Researcher: The target is a bacterial DAHP synthase ferredoxin-like domain-containing protein, and the binder is a nanobody, numbered sequentially rather than by an antibody scheme.

Target: MLIIMKKSADESAQVHIKEYLINRNFDIHQSTGANRVIIGVIGDTEKLEPADLEAMPGVLQVIRINKEE

Starting nanobody: QVQLVESGGGLVQAGGSLTLSCVASGRTDSIYLMGWFRQAPGKEREFVAAIIIRNGRRNYADSVKGRFTISRDDAKNTVYLQMNSLKPEETAVYYCAAILRERSGGGFSIDMYWGQGTQVTVSS

Predicted complex (target, then binder):
Amino acid sequence: MLIIMKKSADESAQVHIKEYLINRNFDIHQSTGANRVIIGVIGDTEKLEPADLEAMPGVLQVIRINKEE
Amino acid sequence: QVQLVESGGGLVQAGGSLTLSCVASGRTDSIYLMGWFRQAPGKEREFVAAIIIRNGRRNYADSVKGRFTISRDDAKNTVYLQMNSLKPEETAVYYCAAILRERSGGGFSIDMYWGQGTQVTVSS
Repeated sequence: MLIIMKKSADESAQVHIKEYLINRNFDIHQSTGANRVIIGVIGDTEKLEPADLEAMPGVLQVIRINKEE
Repeated sequence: QVQLVESGGGLVQAGGSLTLSCVASGRTDSIYLMGWFRQAPGKEREFVAAIIIRNGRRNYADSVKGRFTISRDDAKNTVYLQMNSLKPEETAVYYCAAILRERSGGGFSIDMYWGQGTQVTVSS
């Protein structure tokens, strides 16, 4: 699962979504690129609802990677 | 680095159809995802559609589901956006986007790249 942050998102928005995921036992990897902050989510992402994450401040879009069984 | 070149934009009547294409060149073997965003004047870029290169999984914005279809031609490093039943509010610059994932030391890096955009104008 990828979380693309808005260009206008501040550090507090990033911290909020990372804490949300860590508290639910997901691992995260953040991009180091200059163009946009992208958060990679590692774990049982089928338990996450994209709409709940997209409602968080600073989130542009959530993209599912894996095909559903 | 990857270069993205959009084409297929133009003027179309409301209710009409248009097909956008995006050709990727450069480091195309690292492309993880290709997709489309759009930006109307005075607004932020908004997501339209994306396809995961490895497995073909597609994602759509709710506002375009059932009307737009993203597809790809693997042999040409090209993605397409078929836009049907176009509405005047869908007038925007449409940007091709790619997310690259590259291995780096003991990890990986993720970065996002944009094309130059193609203008789509939907007249009432």

How does it sit?

Modeller: All structures and binding outcomes here come from computation, not measurement. The binder's CDR3 loop lays Ile99, Ile110 and Met112 over a hydrophobic patch formed by target Leu2, Ile4 and Ile38. CDR1 meets target Leu2, Ile63 and Ile65, while CDR2 hydrogen-bonds along the target's backbone from Arg64 to Asn66. The binder's framework adds Phe37 and Phe47, against target Leu60 and Gln61.

Researcher: The first trial makes the binder swaps Tyr32Phe and Ile110Trp. What happens?

Modeller: Tyr32 touches target Leu2 and Ile65, and Ile110 touches target Ile38. The modelled interaction gets stronger, making this the incumbent, the design that later swaps build on. Phe32 keeps those contacts, while Trp110 also reaches target Leu2 and Ser31. The larger ring may cover the patch better, though neither swap is isolated.

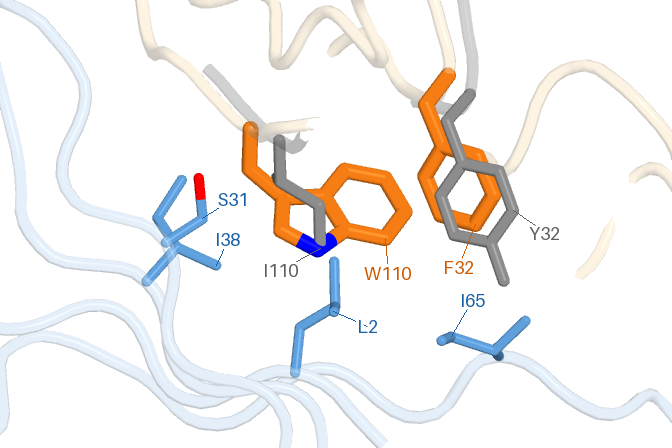
Ile110Trp and Tyr32Phe, with old side chains gray, new ones orange, and target Leu2, Ser31, Ile38 and Ile65 blue. Each close-up shows one of several predicted models, with close polar atoms joined by dashes; only those that persist from model to model count as bonds in the text.

Researcher: What about Asn55Arg?

Modeller: Asn55 hydrogen-bonds to target Lys67 and the Ile65 backbone. The variant is less likely to bind, by the model. Arg55 rests against target Asn66 without those bonds, suggesting that the short amide fits better.

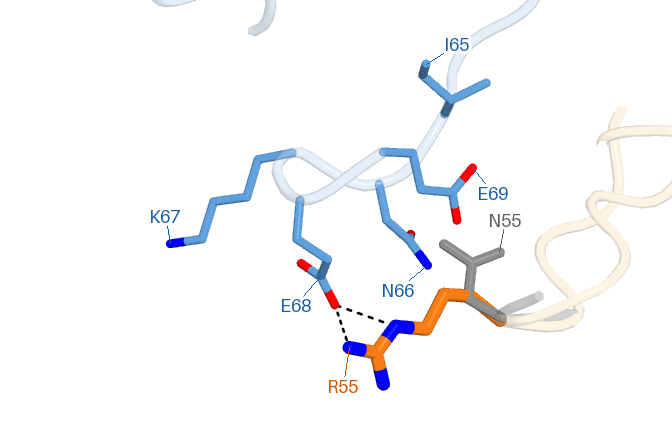
Asn55Arg beside target Ile65 through Glu69.

Researcher: And Arg57Asn with Trp110Ile?

Modeller: Arg57 lies along target Arg64 to Asn66, and Trp110 covers target Leu2, Ser31 and Ile38. The modelled interaction weakens. Asn57 bonds to the target's Ile65 backbone, and Ile110 gains target His29 but loses Leu2. Shortening either side chain could be responsible.

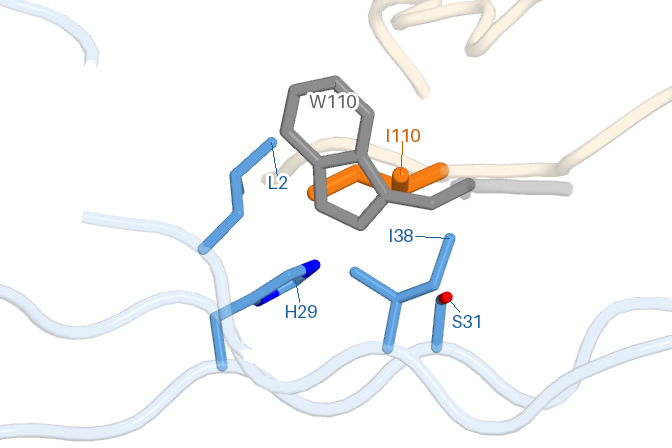
Trp110Ile with target Leu2, His29, Ser31 and Ile38.

Researcher: How do Ile99Pro and Tyr113Ile fare?

Modeller: Ile99 sits on target Ile4 and Ile38, while Tyr113 grazes target Asn35. Binding becomes far less likely, by the model, and no reliable arrangement emerges. Proline may distort the base of CDR3, but its effect cannot be separated from the loss of tyrosine.

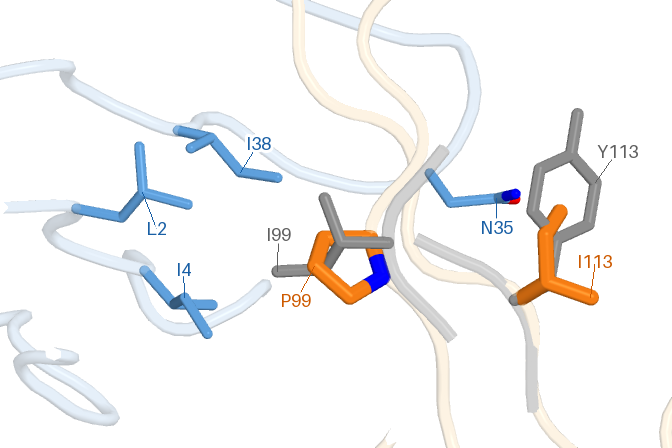
Ile99Pro and Tyr113Ile overlaid on the earlier pose, with target Leu2, Ile4, Asn35 and Ile38.

Researcher: What do Asn59Leu, Gly107Asn and Phe108Tyr do?

Modeller: Asn59 touches target Ile63 and bonds to the Arg64 backbone; the other two have no lasting contact. The modelled interaction strengthens, and this becomes the incumbent. Leu59 only brushes target Ile63, but Asn107 and the Tyr108 backbone engage target His29. Binder Phe32 trades target Leu2 for Glu69, and binder Glu44 loses a salt bridge to target Lys6. The new contacts may outweigh the losses, though no single swap can claim the gain.

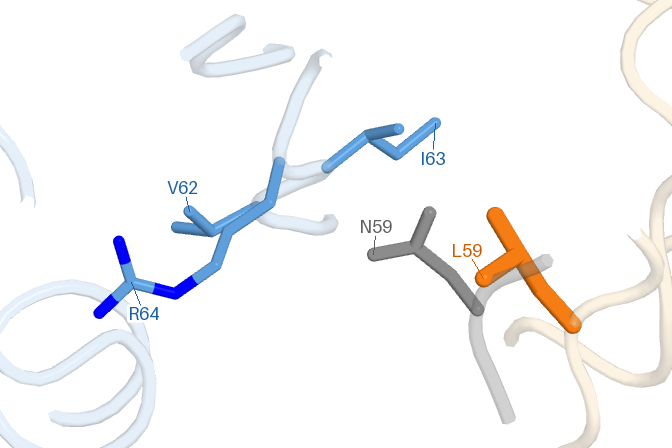
Asn59Leu near target Val62, Ile63 and Arg64.

Researcher: What follows from Arg57Tyr?

Modeller: Arg57 now forms a salt bridge with target Glu69, bonds to the Arg64 backbone and touches Asn66. The modelled interaction gets far weaker. There is no trustworthy pose to inspect, but a neutral ring presumably cannot replace the charge pairing.

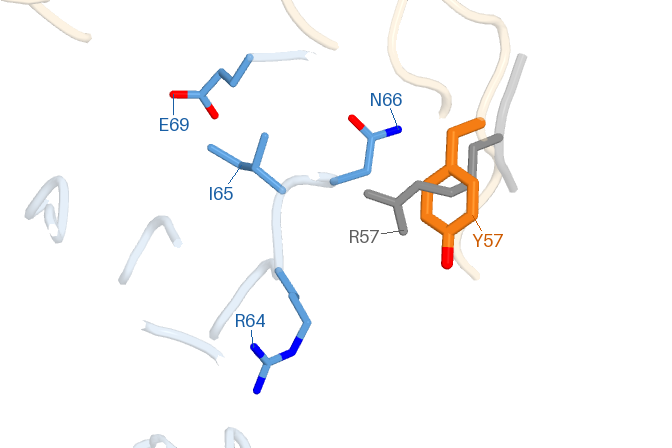
Arg57Tyr with target Arg64, Ile65, Asn66 and Glu69.

Researcher: And Asp111Phe?

Modeller: Asp111 rests on target Gly33. This design is more likely to bind, by the model, and takes over as incumbent. Phe111 lies against target Ser31 and Ala34. These small residues probably leave room for a ring, which is also easier to bury than a carboxylate.

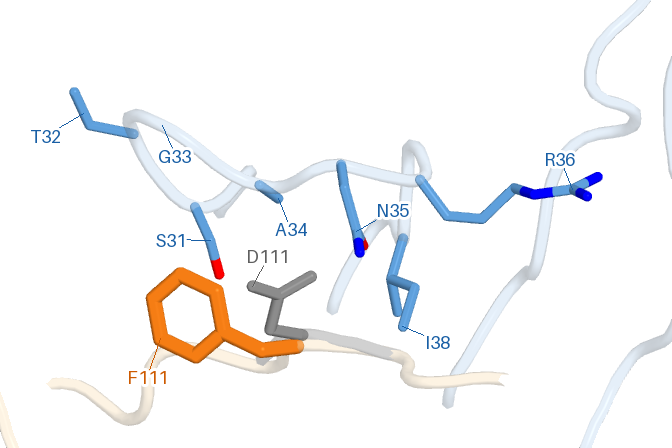
Asp111Phe beside target Ser31 through Arg36, and Ile38.

Researcher: How does Arg57Ser compare?

Modeller: Arg57 still holds target Glu69 and the Arg64 backbone. With serine, the modelled interaction is much weaker. Ser57 hydrogen-bonds to target Glu69, but the salt bridge and backbone bond disappear, and binder Phe32 and Arg54 lose that glutamate too. Arginine's reach and charge seem to organize the target's tail.

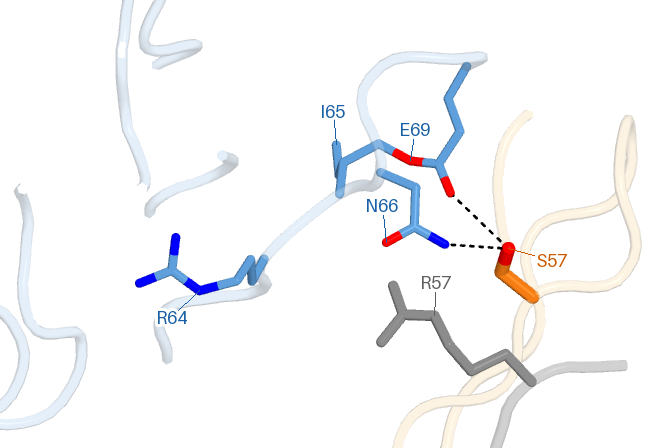
Arg57Ser with target Arg64, Ile65, Asn66 and Glu69.

Researcher: What does Ser109Asn do?

Modeller: Ser109 skims target His29 and Ser31. The modelled interaction is about unchanged, so the incumbent stays. Asn109 hydrogen-bonds to the histidine and touches the serine, perhaps merely replacing bonds to water.

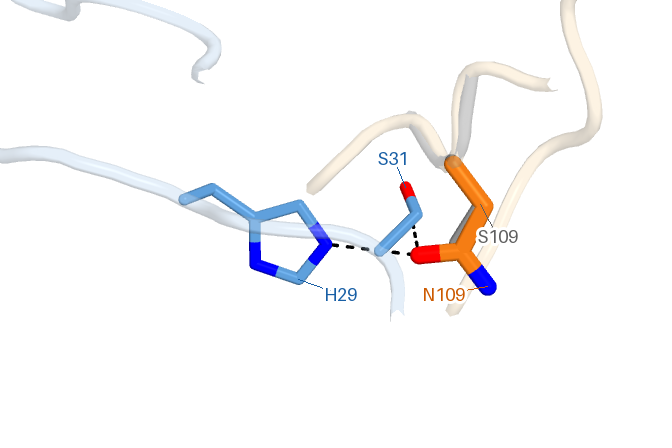
Ser109Asn beside target His29 and Ser31.

Researcher: And Ser109Asn together with Leu100Trp?

Modeller: Ser109 has those same light contacts, and Leu100 has no steady partner. The variant is about as likely to bind, by the model, and is not kept. Asn109 repeats its contacts, while Trp100 apparently stays outside the interface.

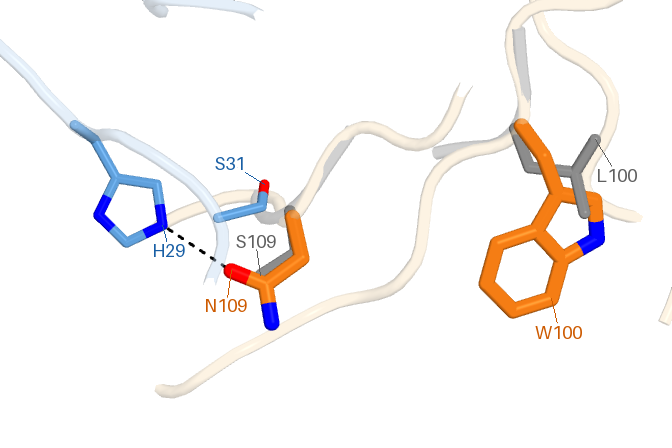
Ser109Asn and Leu100Trp with target His29 and Ser31.

Researcher: What about a trial of Phe32Tyr, Ile99Met and Phe111Arg?

Modeller: Phe32 meets target Ile65 and Glu69, Ile99 covers the hydrophobic patch, and Phe111 touches target Ser31 and Ala34. The modelled interaction weakens sharply, leaving no dependable placement. Methionine might fit the patch poorly, or arginine might be repelled by target Arg36, but the cause is unresolved.

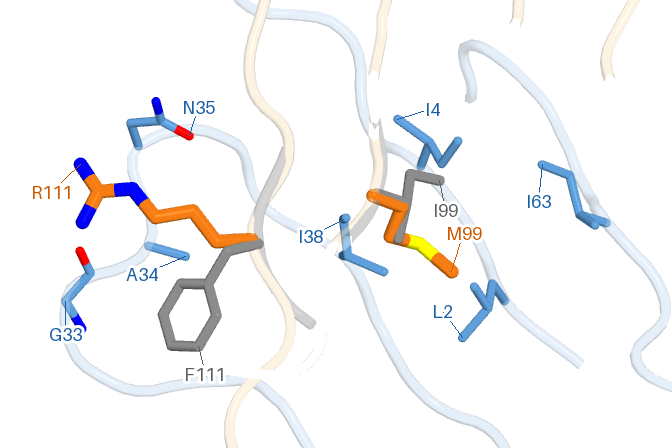
Ile99Met and Phe111Arg overlaid on the earlier pose, with target residues including Leu2, Ile4, Ala34 and Ile38.

Researcher: How about Phe32Leu, Arg57Asn and Ser109Ala?

Modeller: Phe32 and Arg57 hold the target's tail at Arg64, Ile65 and Glu69, while Ser109 grazes target His29 and Ser31. By the model, binding is much less likely. Leu32, Asn57 and Ala109 only brush target Ile65, Lys67 and Ser31, respectively. Losing the salt bridge probably contributes, given the single swaps at position 57.

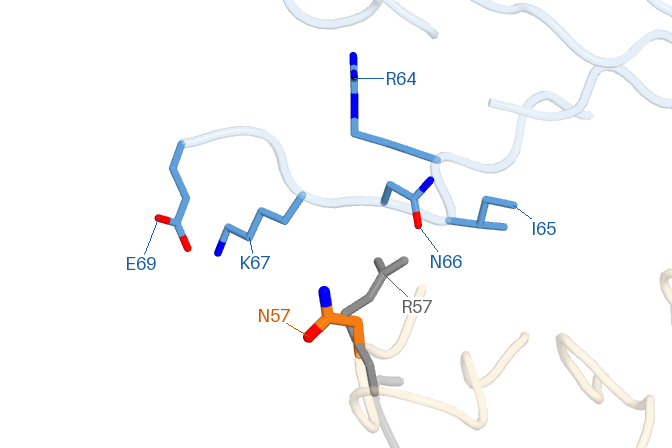
Arg57Asn with target Arg64 through Lys67, and Glu69.

Researcher: What comes of Arg57Ser, Leu59Asn and Ser109Asn?

Modeller: Arg57 links target Arg64 and Glu69; Leu59 lightly touches target Ile63, as Ser109 does target His29 and Ser31. The modelled interaction gets far weaker. Ser57 and Asn59 bond to the target's backbone at Asn66 and Arg64, and Asn109 finds no steady partner. Those backbone bonds apparently cannot make up for the arginine.

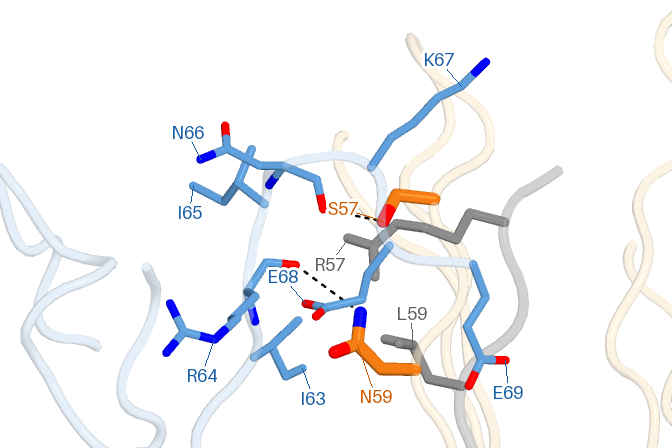
Arg57Ser and Leu59Asn along target Ile63 through Glu69.

Researcher: And Phe32Lys with Ile52Met?

Modeller: Both old residues touch target Glu69, and Phe32 also covers target Ile65. This pair is far less likely to bind, by the model. Met52 keeps its contact, but Lys32 settles on nothing, and binder Arg101 loses its bond to the target's Glu69 backbone. The missing ring is a plausible cause, though not an isolated one.

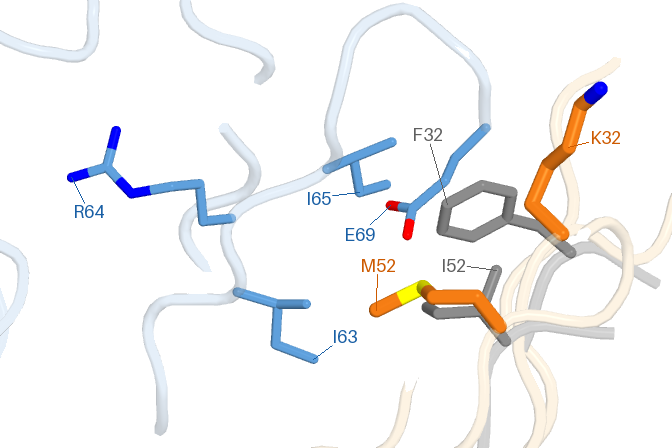
Ile52Met and Phe32Lys near target Ile63, Arg64, Ile65 and Glu69.

Researcher: What happens with Ile53Arg and Arg58Thr?

Modeller: Neither old residue consistently touches the target. The modelled interaction holds roughly level, and the incumbent remains. The replacements make no lasting contact either, which probably explains the tolerance.

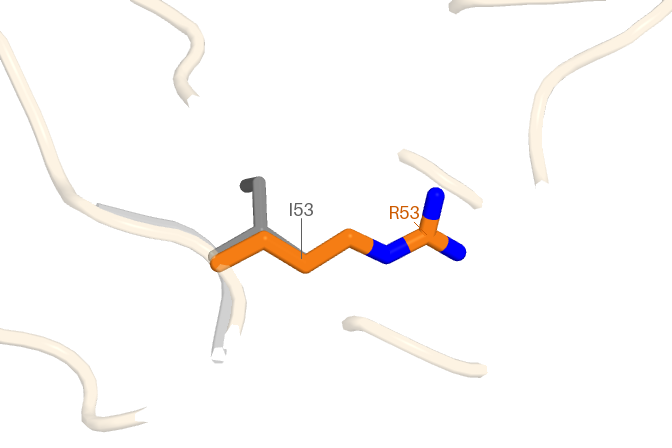
Ile53Arg, with no target residue close enough to draw.

Researcher: How do Phe32His and Ile52Ser fare?

Modeller: Phe32 lies on target Ile65 and shares target Glu69 with binder Ile52. The result is a much weaker modelled interaction. His32 only skims target Leu2, Asn66 and Glu69, Ser52 touches target Ile65, and binder Arg54 and Asn55 lose contacts with the tail's acidic end. Smaller, more polar side chains may support that tail poorly.

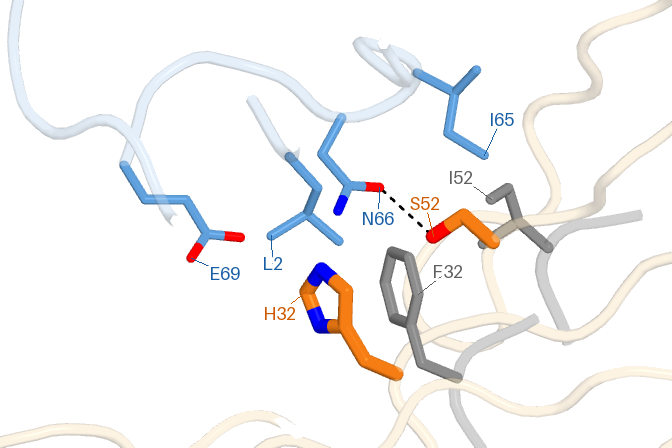
Phe32His and Ile52Ser with target Leu2, Ile65, Asn66 and Glu69.

Researcher: Which design comes out best overall?

Modeller: The one carrying Tyr32Phe, Asn59Leu, Gly107Asn, Phe108Tyr, Ile110Trp and Asp111Phe. By the model, it is far more likely to bind than the starting design, and its interface is confidently predicted.

Final nanobody: QVQLVESGGGLVQAGGSLTLSCVASGRTDSIFLMGWFRQAPGKEREFVAAIIIRNGRRLYADSVKGRFTISRDDAKNTVYLQMNSLKPEETAVYYCAAILRERSGGNYSWFMYWGQGTQVTVSS

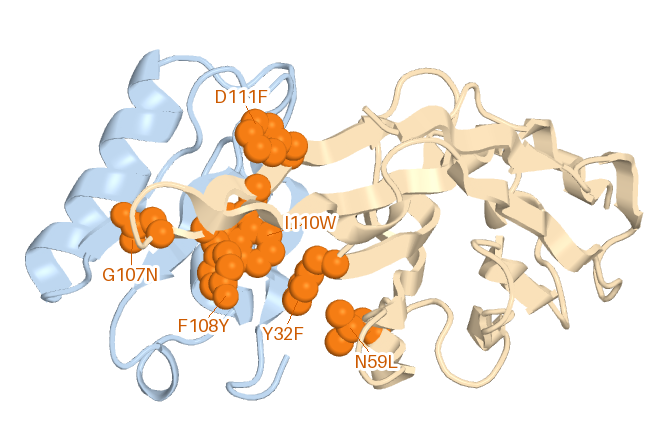
The whole final complex, with the target pale blue, the binder pale orange and side chains that differ from the start as orange spheres.

Researcher: What does this target want from a binder?

Modeller: The predictions favor hydrophobic cover for target Leu2, Ile4 and Ile38, supplied by binder Ile99, Trp110 and Met112. Next to that, they favor an aromatic Phe111 against target Ser31 and Ala34, with binder Asn107 and the Tyr108 backbone meeting target His29. At the target's tail, they favor the binder's long, positive Arg57 paired with target Glu69, supported by a short amide at binder position 55 and nonpolar Phe32 and Ile52. Single swaps back the choices at 55, 57 and 111; the others rest on combined swaps or contacts alone.

On the binder, the predictions argue against replacing Arg57 or putting arginine at 55 and, less certainly, against disturbing Ile99 or exchanging Phe32 for something smaller or charged. Swaps at 53, 58 and 100, or an extra hydrogen bond from 109, bring no clear predicted gain.